The target is 30S ribosomal protein S6e from Halorussus: MADFQVVVADPDSGATYQRDVDGQDANRFLGKTIGDEVDGGALGLDGYTVEITGGSDFAGRPMRGDVAGPNLKEVLLDGGVGYEPSRDGERKRITVRGGEVSDAVAQLNVKITETGDGDVEELLGEGGDGDEE

The starting binder is an antibody Fv, numbered sequentially along each chain: VH: EVQLQESGPSLVKPSQTLSLTCSVTGDSVTSDLWSWIRKFPGNKLEYMGYINKLGIIHYHPSLKSRISITRDTSKNQYYLQLNSVTTEDTATYYCARGLADYWGQGTSVTVSS VL: DIVLTQSPATLSVTPGDSVSLSCRASQSVDIALHWYQQKSHESPRLLIKYASESLSGIPSRFSGSGSGTDFTLSINSVETEDFGMYFCQQDYTPNLTFGGGTKLEIK

In silico complex, binder last:
Amino acid sequence: MADFQVVVADPDSGATYQRDVDGQDANRFLGKTIGDEVDGGALGLDGYTVEITGGSDFAGRPMRGDVAGPNLKEVLLDGGVGYEPSRDGERKRITVRGGEVSDAVAQLNVKITETGDGDVEELLGEGGDGDEE
Amino acid sequence: EVQLQESGPSLVKPSQTLSLTCSVTGDSVTSDLWSWIRKFPGNKLEYMGYINKLGIIHYHPSLKSRISITRDTSKNQYYLQLNSVTTEDTATYYCARGLADYWGQGTSVTVSS
Amino acid sequence: DIVLTQSPATLSVTPGDSVSLSCRASQSVDIALHWYQQKSHESPRLLIKYASESLSGIPSRFSGSGSGTDFTLSINSVETEDFGMYFCQQDYTPNLTFGGGTKLEIK
């Protein structure tokens, strides 16, 4: 059963918002991949469209769009998502989650790509509660 | 250095609720995933469940109907509650950081009349 | 659940012997397989993560290999401090499981 925290970025304002989704709303994300668009109705943004840009799994392992499927994979990284090298040219083998959303995912990052009616701040502002245990 | 210490009763009667506390020092209970694991007589380990840093909880399906994991950020503690215990719940109970990369000392619990 | 089957159940050796402990998964866990040691009267400790990743503070005589369904923990030249229980564990899915363990004991 899927249960996600979704971080919504609004490129127009530069603001971010957080929404917890479960049930049917979470099901709209299952099977999508990084780069896919999702109807904003799952987030209380009727008429909007969002794009999945990233996420992390239940243990905090980062998702990467260049890894196919929903499963873990060890990759050799020289930078980017999941690895910041301590010096130029350094590479490290890092375990990452594939880019397909599954019930192993805990957090998704999305950005608004099409706006609907209303004000994003009014639609999502209360849900911007940042205190998580 | 991170330290985890289990506390609670060493003897519980059948049908009662087992309640254990894990006290965490050297790290915040909200900064990582925190687990409960038990070891039965005969050296079998069972992963019971976790609460992750987002507050999302997972229980092993065999325990889902009677287990509860919670945390208290002001005390930097997290808790295990196991309802309706039987003698088959006799085990050493461990708290652990992450998916089990560092373990507490363990506390022995006997379920007996 | 993903079942992890460890063999042998007991392995009797003399210090100085080199040994291999097996863990077989009922389905692929890619490299999300980890090894733990538990000595008598101690808590388990992580020896190897992600099938083969070495950890600070763990003697180099411990090494791991494998991926998918077949995994091996190797101990090169067993020392007297190594006797105890060894467990594998997977975190490929949120339903984490342990193997049944291998007891390493003095012959």
């Amino acid at each position: 059963m899927a249960d996600f925290q979704v971080v919504v970025a609004d490129p127009d304002s530069g603001a971010t918002y957080q929404r917890d989704v479960d049930g049917q709303d979470a099901n709209r994300f299952l099977g999508k991949t990084i780069g896919d668009e999702v109807d904003g109705g799952a987030l209380g943004l009727d008429g909007y469209t969002v794009e999945i840009t990233g996420g992390s799994d239940f243990a905090g392992r980062p998702m990467r769009g260049d890894v196919a499927g929903p499963n873990l994979k060890e990759v050799l990284l020289d930078g980017g998502v999941g690895y910041e090298p301590s010096r130029d040219g350094e590479r490290k083998r890092i375990t990452v989650r594939g880019g397909e959303v599954s019930d192993a995912v805990a957090q998704l990052n999305v950005k608004i790509t099409e706006t609907g009616d209303g004000d994003v701040e009014e639609l999502l502002g209360e849900g911007g509660d940042g205190d998580e245990e | 250095e991170v330290q985890l210490q289990e506390s609670g009763p060493s003897l519980v009667k059948p049908s009662q609720t087992l309640s254990l506390t894990c006290s965490v020092t050297g790290d915040s209970v909200t900064s990582d995933l925190w687990s409960w694991i038990r070891k039965f007589p005969g050296n079998k380990l069972e992963y019971m469940g976790y609460i992750n840093k987002l507050g999302i909880i997972h229980y092993h399906p065999s325990l889902k109907s009677r287990i509860s994991i919670t945390r208290d950020t002001s005390k930097n503690q997290y808790y295990l509650q196991l309802n309706s215990v039987t003698t088959e719940d006799t085990a050493t109970y461990y708290c652990a950081r992450g998916l089990a990369d560092y373990w507490g000392q363990g506390t022995s619990v006997t379920v007996s009349s | 659940d993903i079942v992890l089957t460890q063999s042998p159940a007991t392995l009797s050796v003399t210090p100085g012997d080199s040994v291999s402990l097996s863990c077989r998964a009922s389905q692929s866990v890619d490299i999300a397989l980890h090894w733990y040691q538990q000595k008598s009267h101690e808590s388990p400790r992580l020896l190897i993560k992600y099938a083969s990743e070495s950890l600070s503070g763990i003697p180099s005589r411990f090494s791991g290999s494998g991926s998918g369904t077949d995994f091996t923990l190797s101990i090169n030249s067993v020392e007297t401090e190594d006797f105890g229980m060894y467990f594998c564990q997977q975190d490929y899915t949120p339903n984490l499981t342990f193997g049944g363990g291998t007891k390493l004991e003095i012959k």

Every structure and every change in binding described here comes from computation, not experiment.

## Heavy 50 and 54

Replacing heavy tyrosine 50 with lysine and heavy leucine 54 with glycine is predicted to be strongly deleterious. In the parent sequence, meaning the best design so far, heavy Tyr50 rests against target Phe58, and heavy Leu54 against target Gln5 and Ala106. The variant cannot be placed reliably on the target, but it plausibly suffers from setting a charge beside a phenyl ring, deleting a packing side chain, or both.

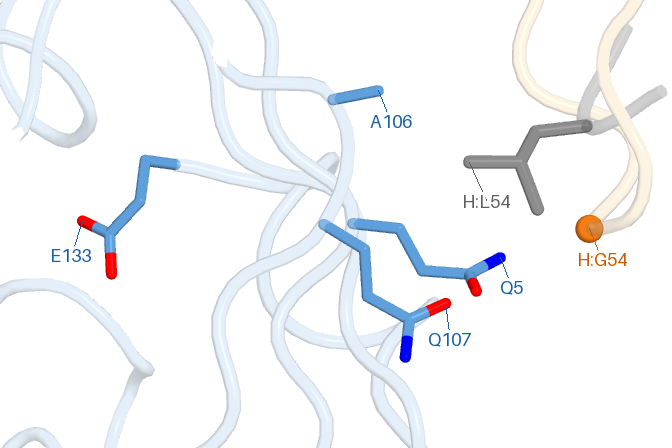
Heavy leucine 54 to glycine, with the old side chain gray, the new residue orange, and target Gln5, Ala106 and Gln107 blue. In every panel, a dashed line is a polar contact in that particular model; some don't hold up in repeat predictions, and the text doesn't count them.

## Heavy 50, light 30 and 91

Heavy tyrosine 50 to phenylalanine, light aspartate 30 to serine and light aspartate 91 to tyrosine together rank worse than the parent sequence. Light Asp91 forms a salt bridge with target Arg61, which a neutral tyrosine cannot reproduce. That loss is a likely cause, since phenylalanine keeps a ring for target Phe58 and light Asp30 only grazes the target, but the new geometry is uncertain.

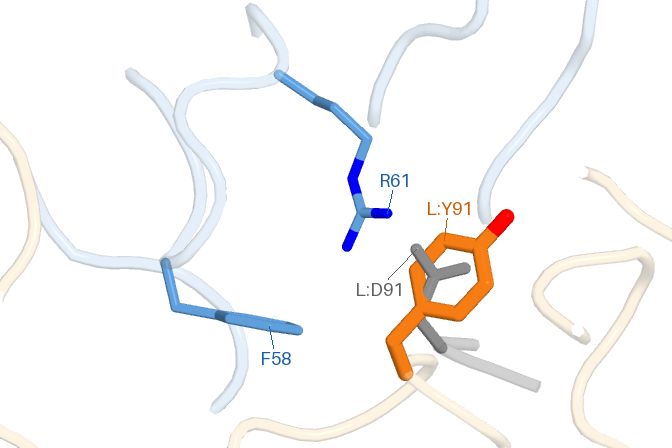
Light aspartate 91 to tyrosine, with target Phe58 and Arg61.

## Heavy 54 and light 32

With heavy leucine 54 to isoleucine and light alanine 32 to arginine, predicted affinity is far lower. Light Ala32 just reaches target Leu72, so a long, charged side chain may find no room there. Isoleucine also branches closer to the backbone, which could disturb packing against target Gln5 and Ala106. No dependable structure separates these possibilities.

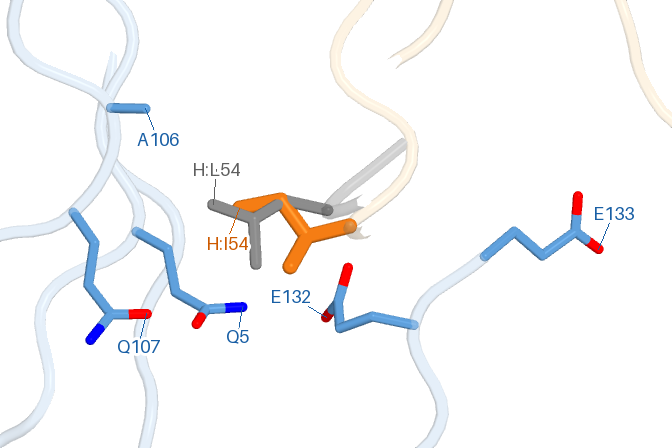
Heavy leucine 54 to isoleucine, overlaid on the parent pose, with target Gln5, Ala106 and Gln107.

## Light 30 and 94

The variant combining light aspartate 30 to valine with light proline 94 to valine scores far below the parent sequence. Light Pro94 lies against target Phe58 and Ala104, and its ring restrains the third light-chain loop. Valine is also nonpolar but lacks that restraint. The loop may therefore lose its shape, although the new contacts are unresolved and light Val30 could contribute.

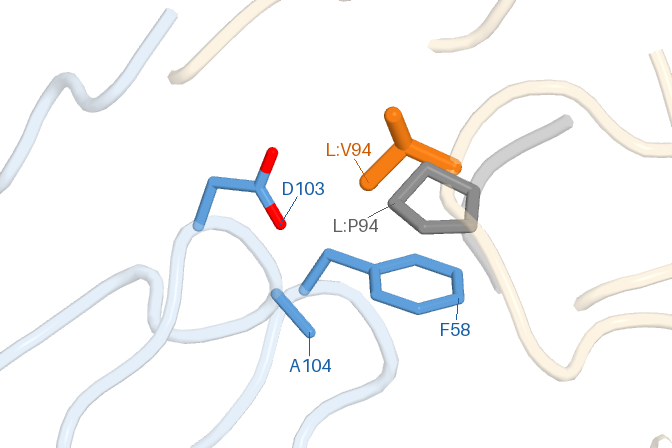
Light proline 94 to valine, with target Phe58, Asp103 and Ala104.

## Heavy 34 and light 30

Heavy tryptophan 34 to arginine with light aspartate 30 to serine comes out ahead in the prediction and becomes the parent sequence. Where light Asp30 only brushes target Leu72, Lys73 and Glu74, serine hydrogen-bonds to the Leu72 backbone and removes a negative charge near Glu74. This may explain the gain, though an indirect effect of heavy 34, which has no steady target contact in either form, remains possible.

Elsewhere, light Ile31 gains packing on target Lys73, and the backbone of light Tyr92 gains a hydrogen bond to target Arg97. In exchange, light Glu53 approaches the like-charged target Glu74, and heavy Leu54 and light Tyr92 lose packing on target Ala106 and Asn71, respectively.

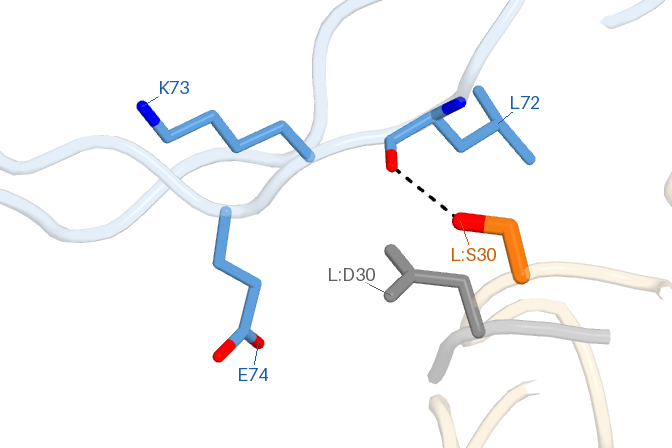
Light aspartate 30 to serine, with target Leu72, Lys73 and Glu74.

## Light 31 and 92

Changing light isoleucine 31 to tyrosine and light tyrosine 92 to phenylalanine lowers predicted affinity sharply. Light Ile31 fits against target Leu72 and Lys73, while light Tyr92 packs on Leu72 and hydrogen-bonds to target Asn71. With no trustworthy model of the variant, crowding at light 31 and loss of the hydroxyl at light 92 remain inferences.

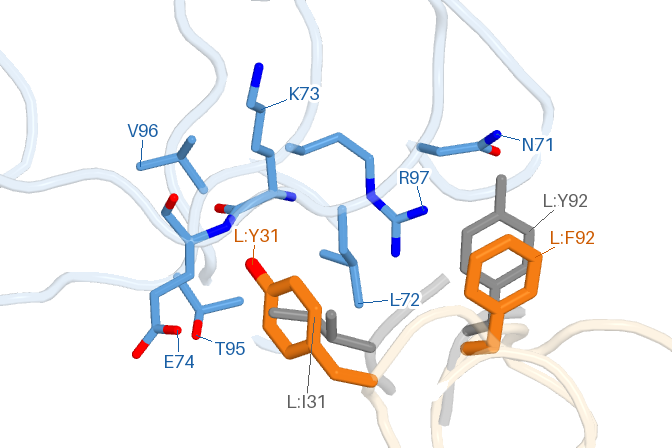
Light isoleucine 31 to tyrosine and tyrosine 92 to phenylalanine, with target Asn71, Leu72, Lys73 and Arg97.

## Heavy 56 and light 50

Heavy isoleucine 56 to tyrosine, paired with light tyrosine 50 to histidine, ranks far worse. Light Tyr50 hydrogen-bonds to target Arg61 and leans on target Thr95, contacts that the shorter histidine may fail to reach. A rigid aromatic ring may also fit poorly where heavy Ile56 meets target Ala106. The variant's own binding geometry is undetermined.

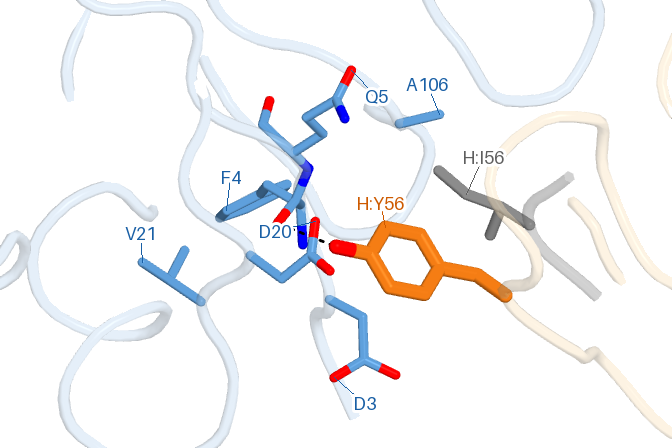
Heavy isoleucine 56 to tyrosine, with target Asp3, Gln5 and Ala106.

## Heavy 53, light 30 and 94

Heavy lysine 53 to glutamate, light serine 30 to leucine and light proline 94 to isoleucine are together predicted to be strongly deleterious. Leucine has no hydroxyl to offer the target Leu72 backbone, and isoleucine removes the proline ring beside target Phe58 and Ala104. Heavy Lys53 has no persistent target contact, and without a credible pose the effect of reversing its charge is unknown.

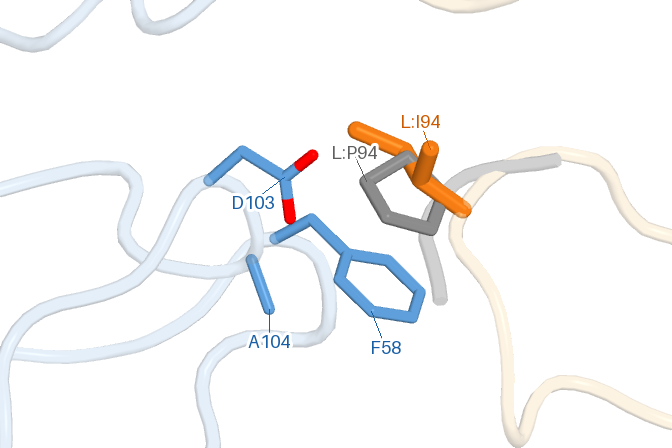
Light proline 94 to isoleucine, with target Phe58, Asp103 and Ala104.

## Heavy 33 and light 92

The prediction puts heavy leucine 33 to arginine with light tyrosine 92 to valine far behind the parent sequence. Heavy Leu33 gives target Phe58 a nonpolar neighbor, and burying arginine there could be costly. Valine, in turn, lacks tyrosine's reach and hydroxyl for target Leu72 and Asn71. Neither new side chain can be located with confidence.

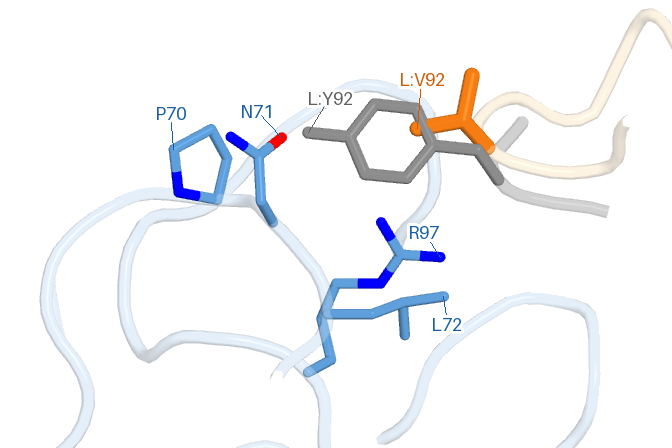
Light tyrosine 92 to valine, with target Pro70, Asn71, Leu72 and Arg97.

## Light 92 and 93

Light tyrosine 92 to tryptophan plus light threonine 93 to tyrosine scores far below the parent sequence. Light Tyr92 engages target Asn71, Leu72 and Arg97, whereas light Thr93 only skims target Phe58. Two bulkier neighbors might distort this loop, though the modelling settles on no clear arrangement.

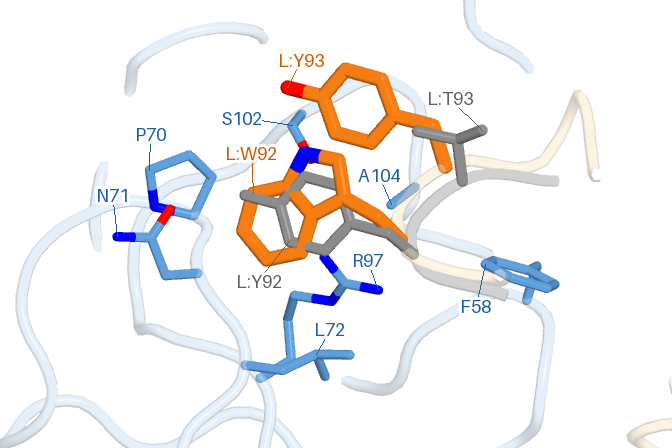
Light tyrosine 92 to tryptophan and threonine 93 to tyrosine, with target Phe58, Asn71, Leu72 and Arg97.

## Heavy 33 and light 50

Predicted affinity is much lower for heavy leucine 33 to isoleucine combined with light tyrosine 50 to glycine. Glycine deletes the side chain that meets target Arg61 and Thr95, while isoleucine reshapes the surface offered to target Phe58. The deletion is chemically more drastic, but the pose is too uncertain to apportion the loss.

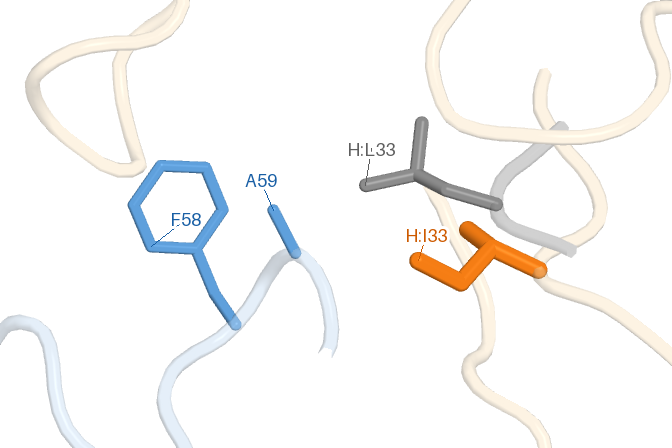
Heavy leucine 33 to isoleucine, with target Phe58 and Ala59.

## Heavy 33 and 54

A variant carrying heavy leucine 33 to glutamine and heavy leucine 54 to histidine ranks far worse. In the current parent sequence, these leucines lie against target Phe58 and Gln107, respectively. Both replacements are more polar and may cost more to withdraw from water, although no reliable complex shows where they sit.

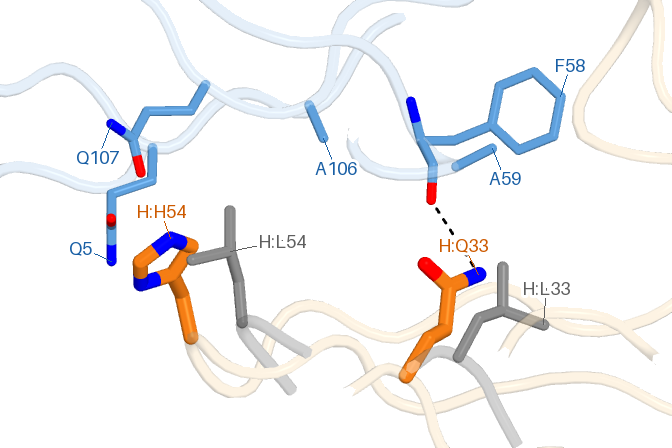
Heavy leucine 33 to glutamine and leucine 54 to histidine, with target Gln5, Phe58, Ala106 and Gln107.

## Light 32 and 96

Light alanine 32 to glycine with light leucine 96 to methionine is predicted to be strongly beneficial, and both enter the parent sequence. The direct contacts do not explain the size of the gain: light 32 still only grazes target Leu72, and light 96 still meets target Phe58. Elsewhere, heavy Leu54 regains target Ala106, and light Ser30 adds packing on target Asn71 and Leu72. A smaller residue and a more flexible one may together let the surfaces settle closer.

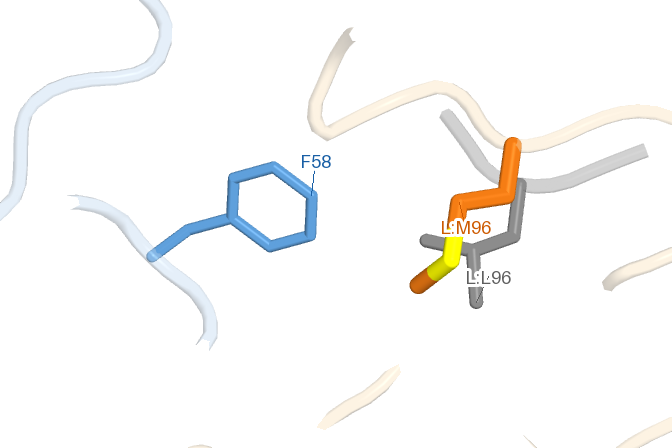
Light leucine 96 to methionine, with target Phe58.

## Heavy 56, 58 and 98

In the heavy chain, isoleucine 56 to methionine, histidine 58 to glycine and glycine 98 to phenylalanine together score above the parent sequence and are kept. Heavy Met56 retains target Ala106 and extends to target Asp3, while heavy Phe98 packs on target Ala59, where glycine has no steady contact. Heavy 58 makes no lasting contact before or after. The added packing probably outweighs that lost between light Ser30 and target Leu72 and between light Pro94 and target Asp103, but no single replacement can be credited.

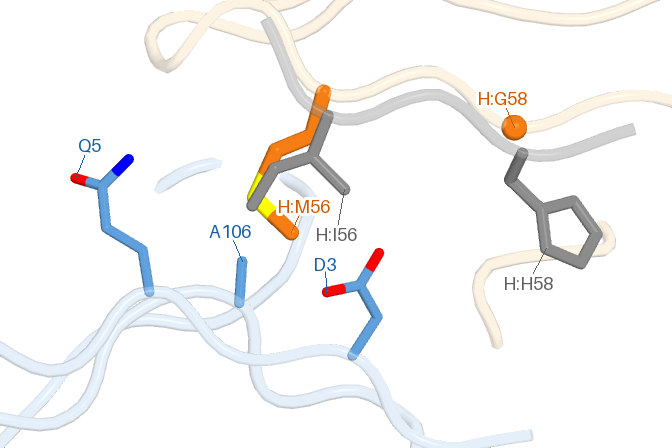
Heavy isoleucine 56 to methionine and histidine 58 to glycine, with target Asp3, Gln5 and Ala106.

## What the predictions favor

This last variant is the best overall, ranking far better than the start and giving a confidently modelled interface: VH: EVQLQESGPSLVKPSQTLSLTCSVTGDSVTSDLRSWIRKFPGNKLEYMGYINKLGMIGYHPSLKSRISITRDTSKNQYYLQLNSVTTEDTATYYCARFLADYWGQGTSVTVSS VL: DIVLTQSPATLSVTPGDSVSLSCRASQSVSIGLHWYQQKSHESPRLLIKYASESLSGIPSRFSGSGSGTDFTLSINSVETEDFGMYFCQQDYTPNMTFGGGTKLEIK

It carries heavy Arg34, Met56, Gly58 and Phe98, and light Ser30, Gly32 and Met96.

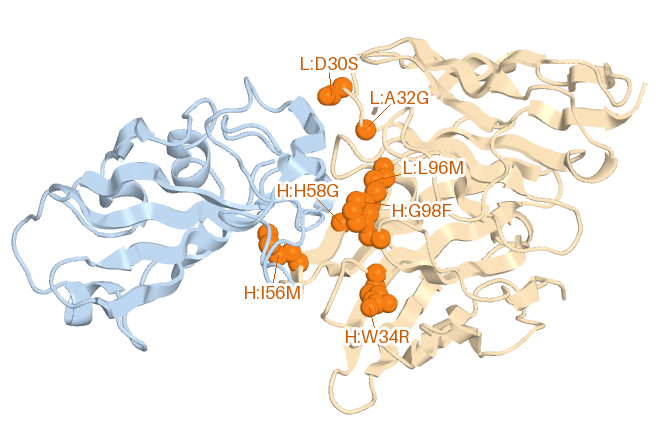
The final complex, with the target pale blue, the binder pale orange, and side chains that differ from the start as orange spheres.

The predictions favor a nonpolar enclosure for target Phe58 and Ala59, built from heavy Leu33, Tyr50 and Phe98 and light Pro94 and Met96, with heavy Asn52 hydrogen-bonding to the Phe58 backbone. Target Arg61 is best served by a carboxylate at light 91 and a hydrogen-bonding tyrosine at light 50. Along target Pro70 to Lys73, the preferred partners are a small hydroxyl at light 30, isoleucine at light 31, minimal bulk at light 32 and tyrosine at light 92, which in the final model hydrogen-bonds to the Pro70 backbone. Around target Ala106, they are the flexible, nonpolar heavy Leu54 and Met56.

The predictions discourage charged or strongly polar replacements beside target Phe58, removal of the partners of target Arg61, extra bulk at light 31 or 32, and replacement of light Tyr92 or Pro94. Because every variant combines replacements, these preferences are firmer for each patch than for any single position.